# Reshaping a nanobody against hemerythrin

The target is hemerythrin from a bilaterian animal, a member of a family of iron-containing oxygen-binding proteins. The site is a mostly helical surface where aromatic side chains sit among charged and polar ones.

Target sequence: MGKHAIPEPYKWNDSFQVFYDSIDKQHQGLFDGVFAVEKAPGDGGKLAALVKIVGDHFSAEEAMMTAKNYPAFSDHKAKHDEFLGTIKGLSAPVDGKTVDFAKDWLVNHIKEIDFGYKGKL

Starting nanobody: QVQLVESGGGLVQAGGSLRLSCAASRRISDNYSMAWFRQAPGKEREFVAKILLIGGTTTYGDSVKGRFTISRDKGKNTVYLQMDSLKPEDTAVYYCAAGDYMRAGPRPDGWDYWGQGTQVTVSS

Numbering runs sequentially along each chain and follows no antibody scheme. All structures and binding effects here are model predictions, and experiments might show something different.

At the start, the binder's CDR2 lies against target E82, T86, K97, T98 and F101. CDR3 reaches target D75, K79 and the stretch around W105, while CDR1 sits near K97. Each candidate is made from the best design so far, the incumbent, and compared with it. All changes are to the binder.

## I54D

Would I54D make the nanobody better or worse at binding? Far worse, the model predicts.

Binder I54, in CDR2, rests against target K97, T98 and F101. With aspartate, no reliable pose emerges. Although a lysine is nearby, the pocket probably needs nonpolar bulk, which a short, charged side chain cannot supply.

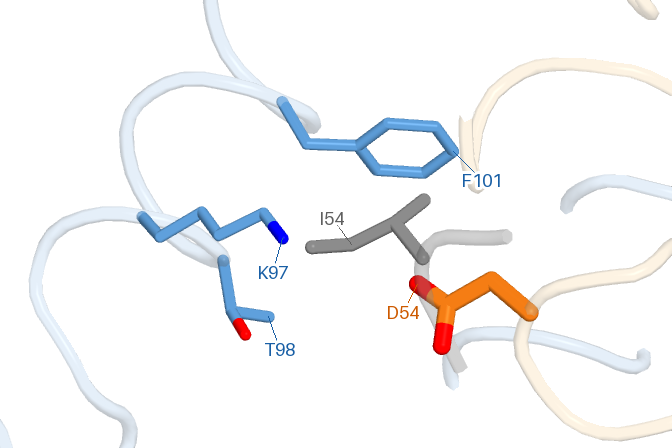
I54D beside target K97, T98 and F101, with the old side chain gray, the new one orange and target residues blue. Dashes in these pictures mark polar contacts in a single prediction; the text follows the consensus of the predictions, so the two can differ.

## I54L/Y101R

Does I54L/Y101R help or harm binding? It harms predicted binding severely.

Binder Y101, in CDR3, lies against target F101 and W105 and hydrogen-bonds to D104 and the nearby backbone. The candidate has no dependable pose. Losing a ring among aromatic neighbours is a plausible cause, but leucine also reshapes position 54, and the effects cannot be separated.

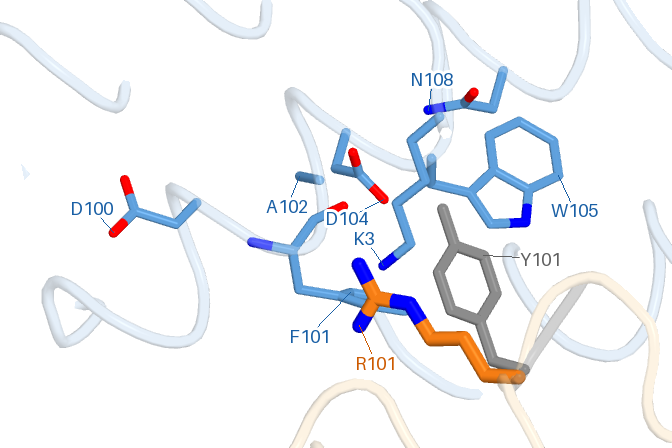
Y101R, laid onto the earlier design's pose, near target F101, D104 and W105.

## L52S

Would the L52S variant bind less well than the incumbent? Yes, it is expected to bind much less well.

Binder L52, in CDR2, covers target E82, T86 and F101. With serine, the model cannot place the nanobody convincingly. A small polar side chain probably leaves a gap where leucine buries surface.

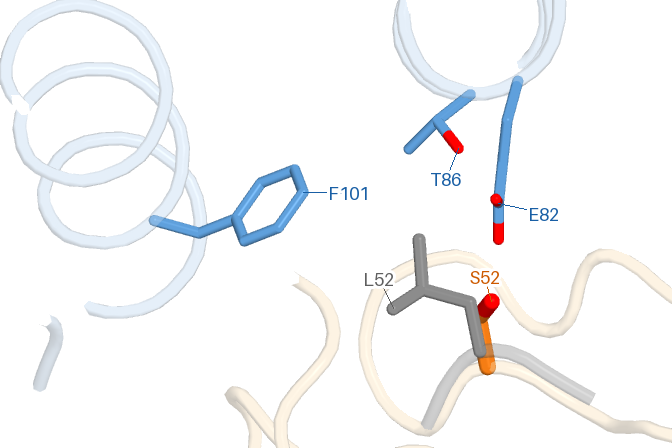
L52S with target E82, T86 and F101.

## D30N

What is the verdict on D30N? Unfavourable: predicted binding goes down.

Binder D30, in CDR1, forms a salt bridge with target K97, and the asparagine variant has an uncertain pose. Asparagine keeps roughly the same shape but is neutral, which suggests that the charge matters.

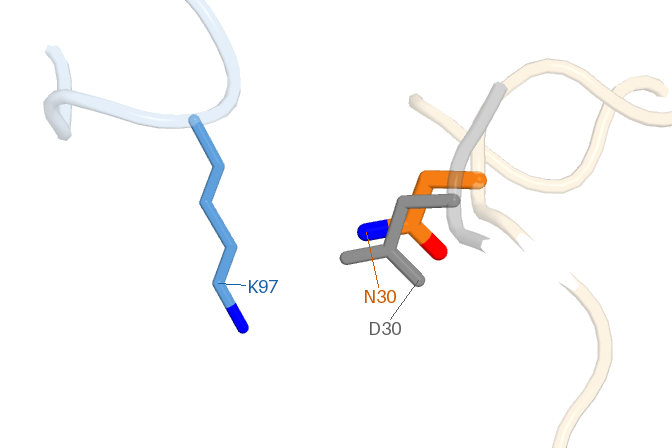
D30N with target K97.

## I54F

With I54F, would the binder hold the target more firmly? Yes, more firmly, according to the model.

Phenylalanine keeps isoleucine's contacts with target K97, T98 and F101 and extends to T86, which binder L52 stops touching. The larger ring probably fills the pocket more completely. Elsewhere, binder Y101 and A104 gain backbone hydrogen bonds to target K79, although binder K50 also comes close to that like charge. This candidate becomes the incumbent.

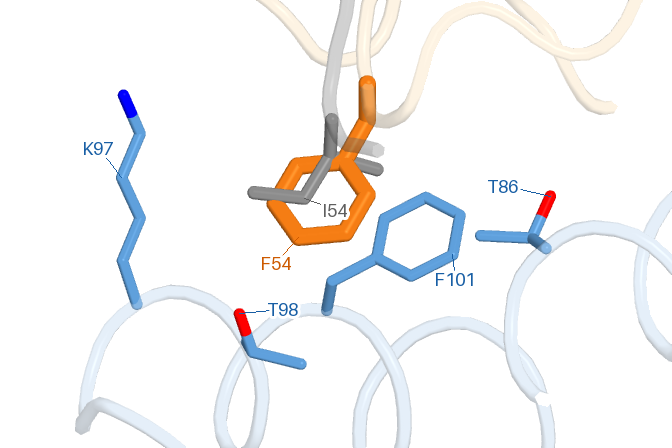
I54F with target T86, K97, T98 and F101.

## D30L/L52G

Would the nanobody fare better or worse against the target with D30L/L52G? The prediction is far worse.

Leucine cannot form binder D30's salt bridge with target K97, and glycine removes the side chain that L52 sets against target E82. No trustworthy pose remains. Both positions have already suffered from single changes, so either could contribute.

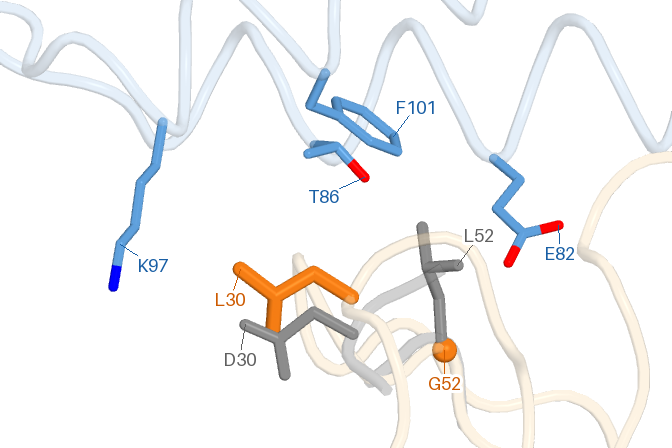
D30L/L52G with target E82, T86, K97 and F101.

## N31P/Y101F

Is N31P/Y101F a help or a harm? A harm to computed binding.

In CDR1, binder N31 only grazes target M1, whereas proline settles against M1 and F101. At binder position 101, phenylalanine keeps the aromatic packing and the backbone hydrogen bond to target K79, but loses the bonds to D104 and the W105 backbone. The missing hydroxyl may outweigh the added packing, though proline could also strain its loop.

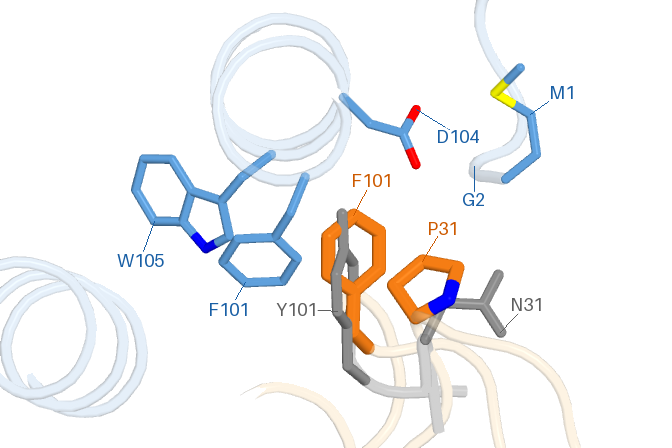
N31P/Y101F with target M1, F101, D104 and W105.

## F54L/T57S

Would the F54L/T57S variant bind less well than the incumbent? Yes, far less well in the model.

Leucine replaces the ring that spans target T86, K97, T98 and F101. Serine removes a methyl group from binder T57, a CDR2 residue that touches target E82 and hydrogen-bonds to T86. The pose becomes unreliable. Both changes look conservative, but together they may leave CDR2 too loosely packed.

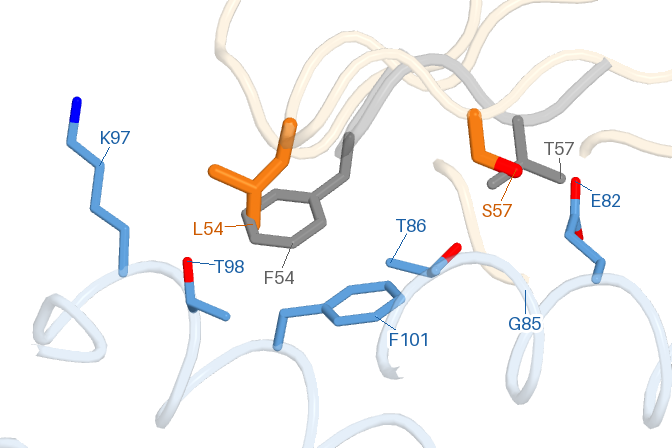
F54L/T57S with target E82, T86, K97, T98 and F101.

## F54R

How should F54R be judged? Very unfavourably: predicted binding drops sharply.

Arginine gives up the ring's fit against target T86, K97, T98 and F101, and the model finds no convincing arrangement. Its positive charge would sit near K97. Since aspartate also fares badly here, the pocket seems to disfavour charge of either sign.

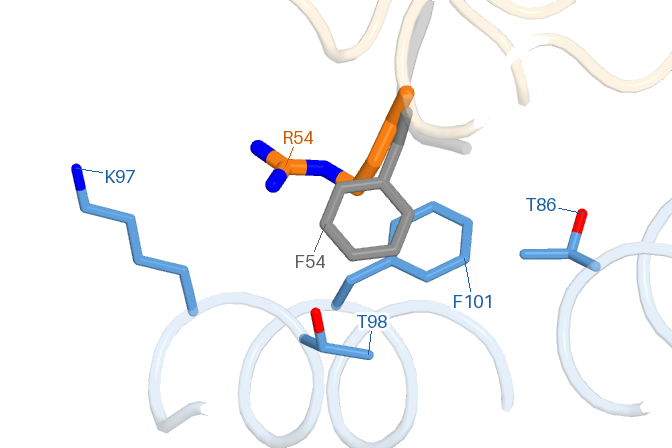
F54R with target T86, K97, T98 and F101.

## F54R/T59R

Would F54R/T59R give a firmer hold? No, the modelled hold is much weaker.

Binder T59, in CDR2, only brushes target E82. An arginine there could in principle pair with the glutamate, but no dependable pose appears. F54R alone already causes a large loss, so little can be learned about T59R beyond its failure to compensate.

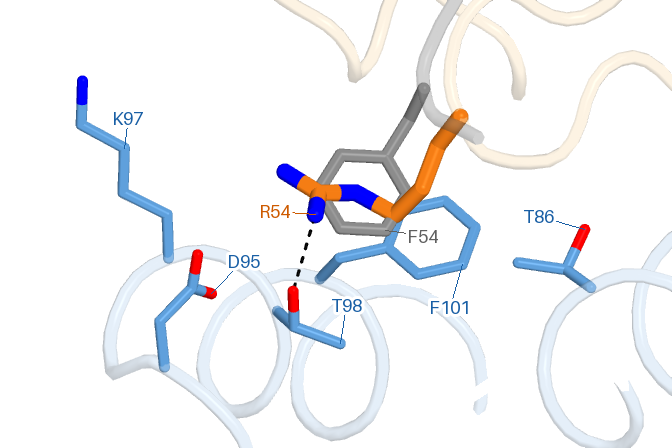
F54R, from the F54R/T59R candidate, with target T86, K97, T98 and F101.

## G105S/P106L

Would a nanobody carrying G105S/P106L be worse at binding the target, or better? Better, by the model's estimate.

Neither original CDR3 residue has a lasting contact with the target. Serine now lightly touches target D75 and K79, and leucine rests on A78. Binder M102 gains contact with target E112, and binder K50 is no longer close to target K79. Added packing, reduced repulsion or an altered loop shape could explain the gain, and neither change can claim it alone. Both pass into the new incumbent.

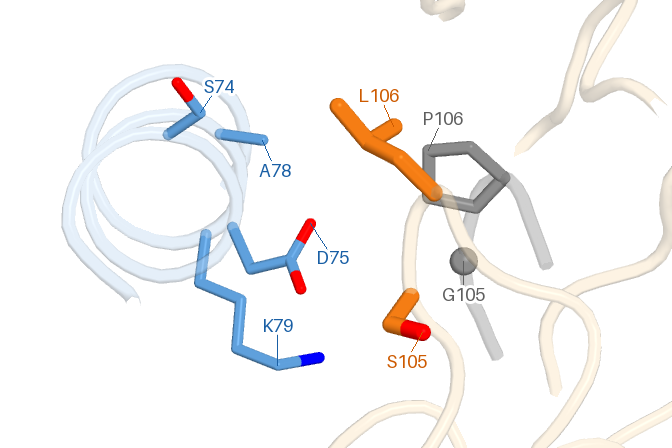
G105S/P106L with target D75, A78 and K79.

## M102Y/L106K

Does M102Y/L106K help or harm? It is predicted to harm binding.

Binder M102, in CDR3, nestles among target W105, N108, H109, E112 and I113. Tyrosine keeps N108, E112 and the backbone hydrogen bond to K79 and reaches G2, but loses W105, H109 and I113. Lysine at binder position 106 loses target A78. Small gains by binder N31 and Y101 do not make up the difference. Flexible methionine may fit this recess better than a rigid ring, though the paired changes leave that unproven.

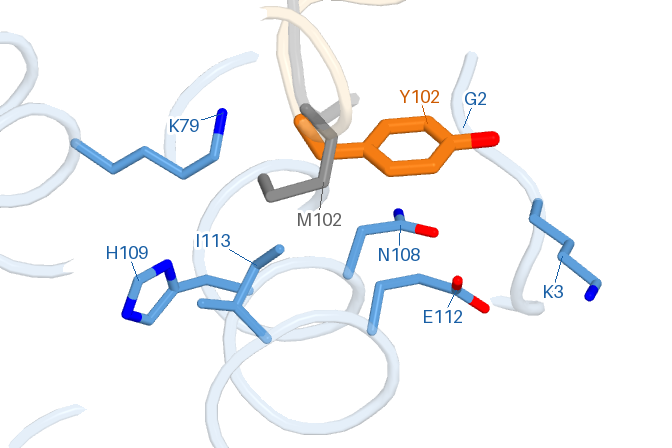
M102Y, from the M102Y/L106K candidate, with target G2, K79, N108, H109, E112 and I113.

## S29D

Would the S29D variant bind less well than the incumbent? No, it is expected to bind about as well.

Neither serine nor aspartate at this CDR1 position makes a steady contact with the target, so the added charge apparently has no partner. The incumbent stays, with S29.

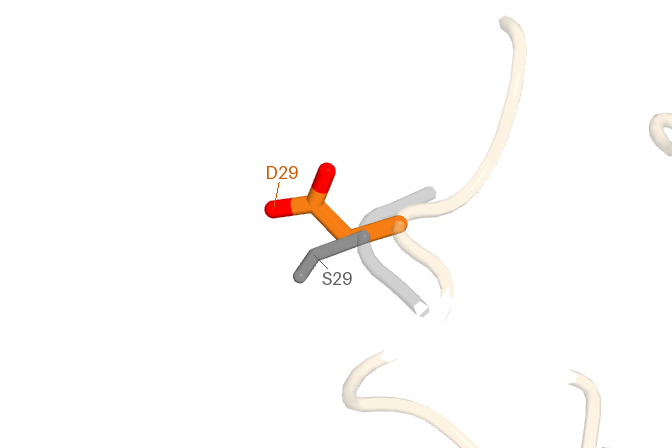
S29D, with no target residue close enough to be drawn.

## K50F

What verdict does K50F earn? A strongly unfavourable one: computed binding falls steeply.

Binder K50, in CDR2, forms a salt bridge with target E82. With phenylalanine, the nanobody has no well-defined placement. The ring probably crowds the glutamate while leaving its charge unpaired.

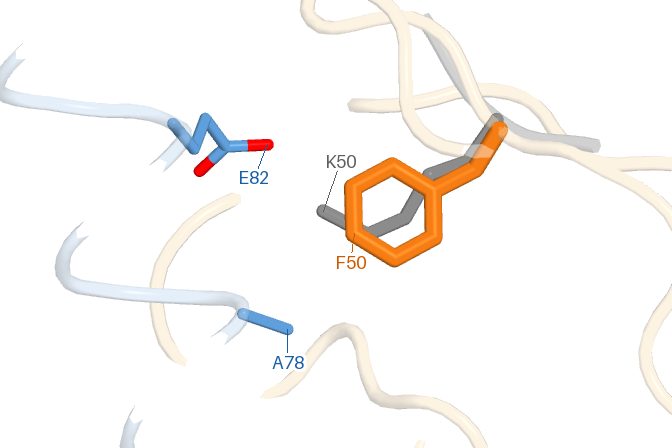
K50F with target A78 and E82.

## L52V/Y101F

Would L52V/Y101F tighten the binder's grip? No, the predicted grip is far looser.

Valine still touches target E82, as leucine does, and phenylalanine still lies against target F101 and W105. However, the hydrogen bonds to D104 and the W105 backbone disappear again. Binder K50 gains packing against E82, while M102 loses E112. The missing hydroxyl and the shorter side chain at 52 may both matter, but the contacts do not fully explain so large a drop.

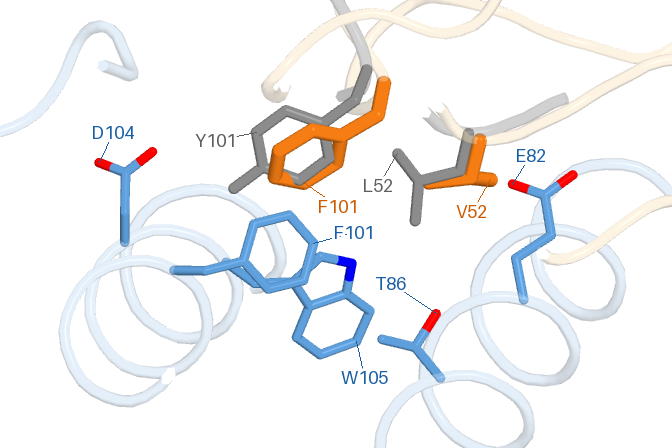
L52V/Y101F with target E82, T86, F101, D104 and W105.

## N31Y/L106A

Would N31Y/L106A make the nanobody a better or worse binder? Far better, the model predicts.

Where binder N31 only skims target M1, tyrosine lies against M1, F101 and D104. Alanine at binder position 106 gives up target A78, and binder M102 loses E112, so neither contact appears essential. The new ring beside the target's aromatic patch is the likeliest source of the gain, although neither change is tested alone. Both are kept.

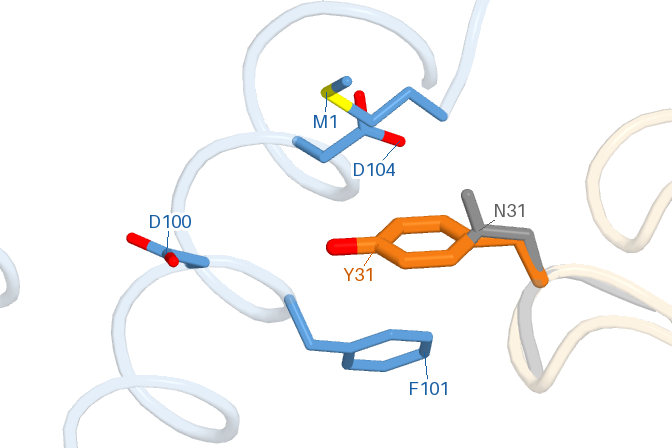
N31Y, from the N31Y/L106A candidate, with target M1, D100, F101 and D104.

## The resulting design

The best design overall carries N31Y/I54F/G105S/P106A relative to the start. Its modelled interface is confident, and its predicted binding is far better than the starting nanobody's.

Final sequence: QVQLVESGGGLVQAGGSLRLSCAASRRISDYYSMAWFRQAPGKEREFVAKILLFGGTTTYGDSVKGRFTISRDKGKNTVYLQMDSLKPEDTAVYYCAAGDYMRASARPDGWDYWGQGTQVTVSS

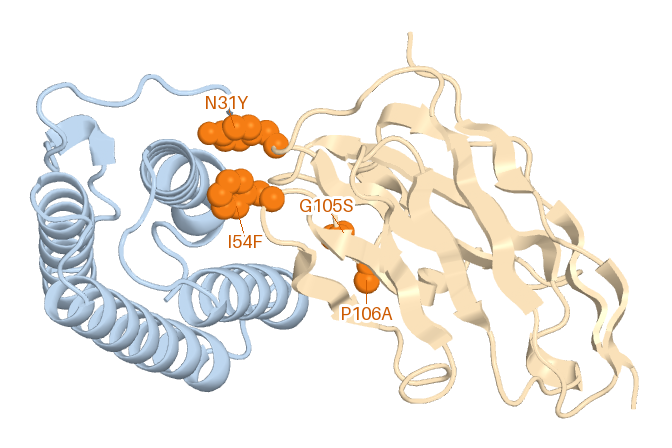
The whole final complex, with the target pale blue, the binder pale orange and side chains that differ from the start as orange spheres.

## What this target wants

The predictions favor surrounding target F101 with aromatic and hydrophobic side chains, supplied here by binder Y31, L52, F54 and Y101. Phenylalanine is the best residue tried at 54, and leucine the best at 52. Tyrosine at 101 offers both a ring and hydrogen bonds to target D104 and the W105 backbone. Beside it, binder M102 fits against target W105, N108 and H109.

Around that core, they favor matched polar partners. Binder K50 pairs with target E82, and binder T57 hydrogen-bonds to target T86. Binder R107, never varied, pairs with target D75, while the CDR3 backbone holds target K79. Aspartate at binder position 30 is also preferred to asparagine, although its salt bridge to target K97 is not among the final design's main contacts.

The models argue against charge at binder position 54, a smaller residue at 52, and neutralising K50 or D30. Replacing Y101 or M102 also looks risky, though that evidence comes only from paired changes. Position 29 tolerates an added negative charge, and position 106 need not touch the target at all.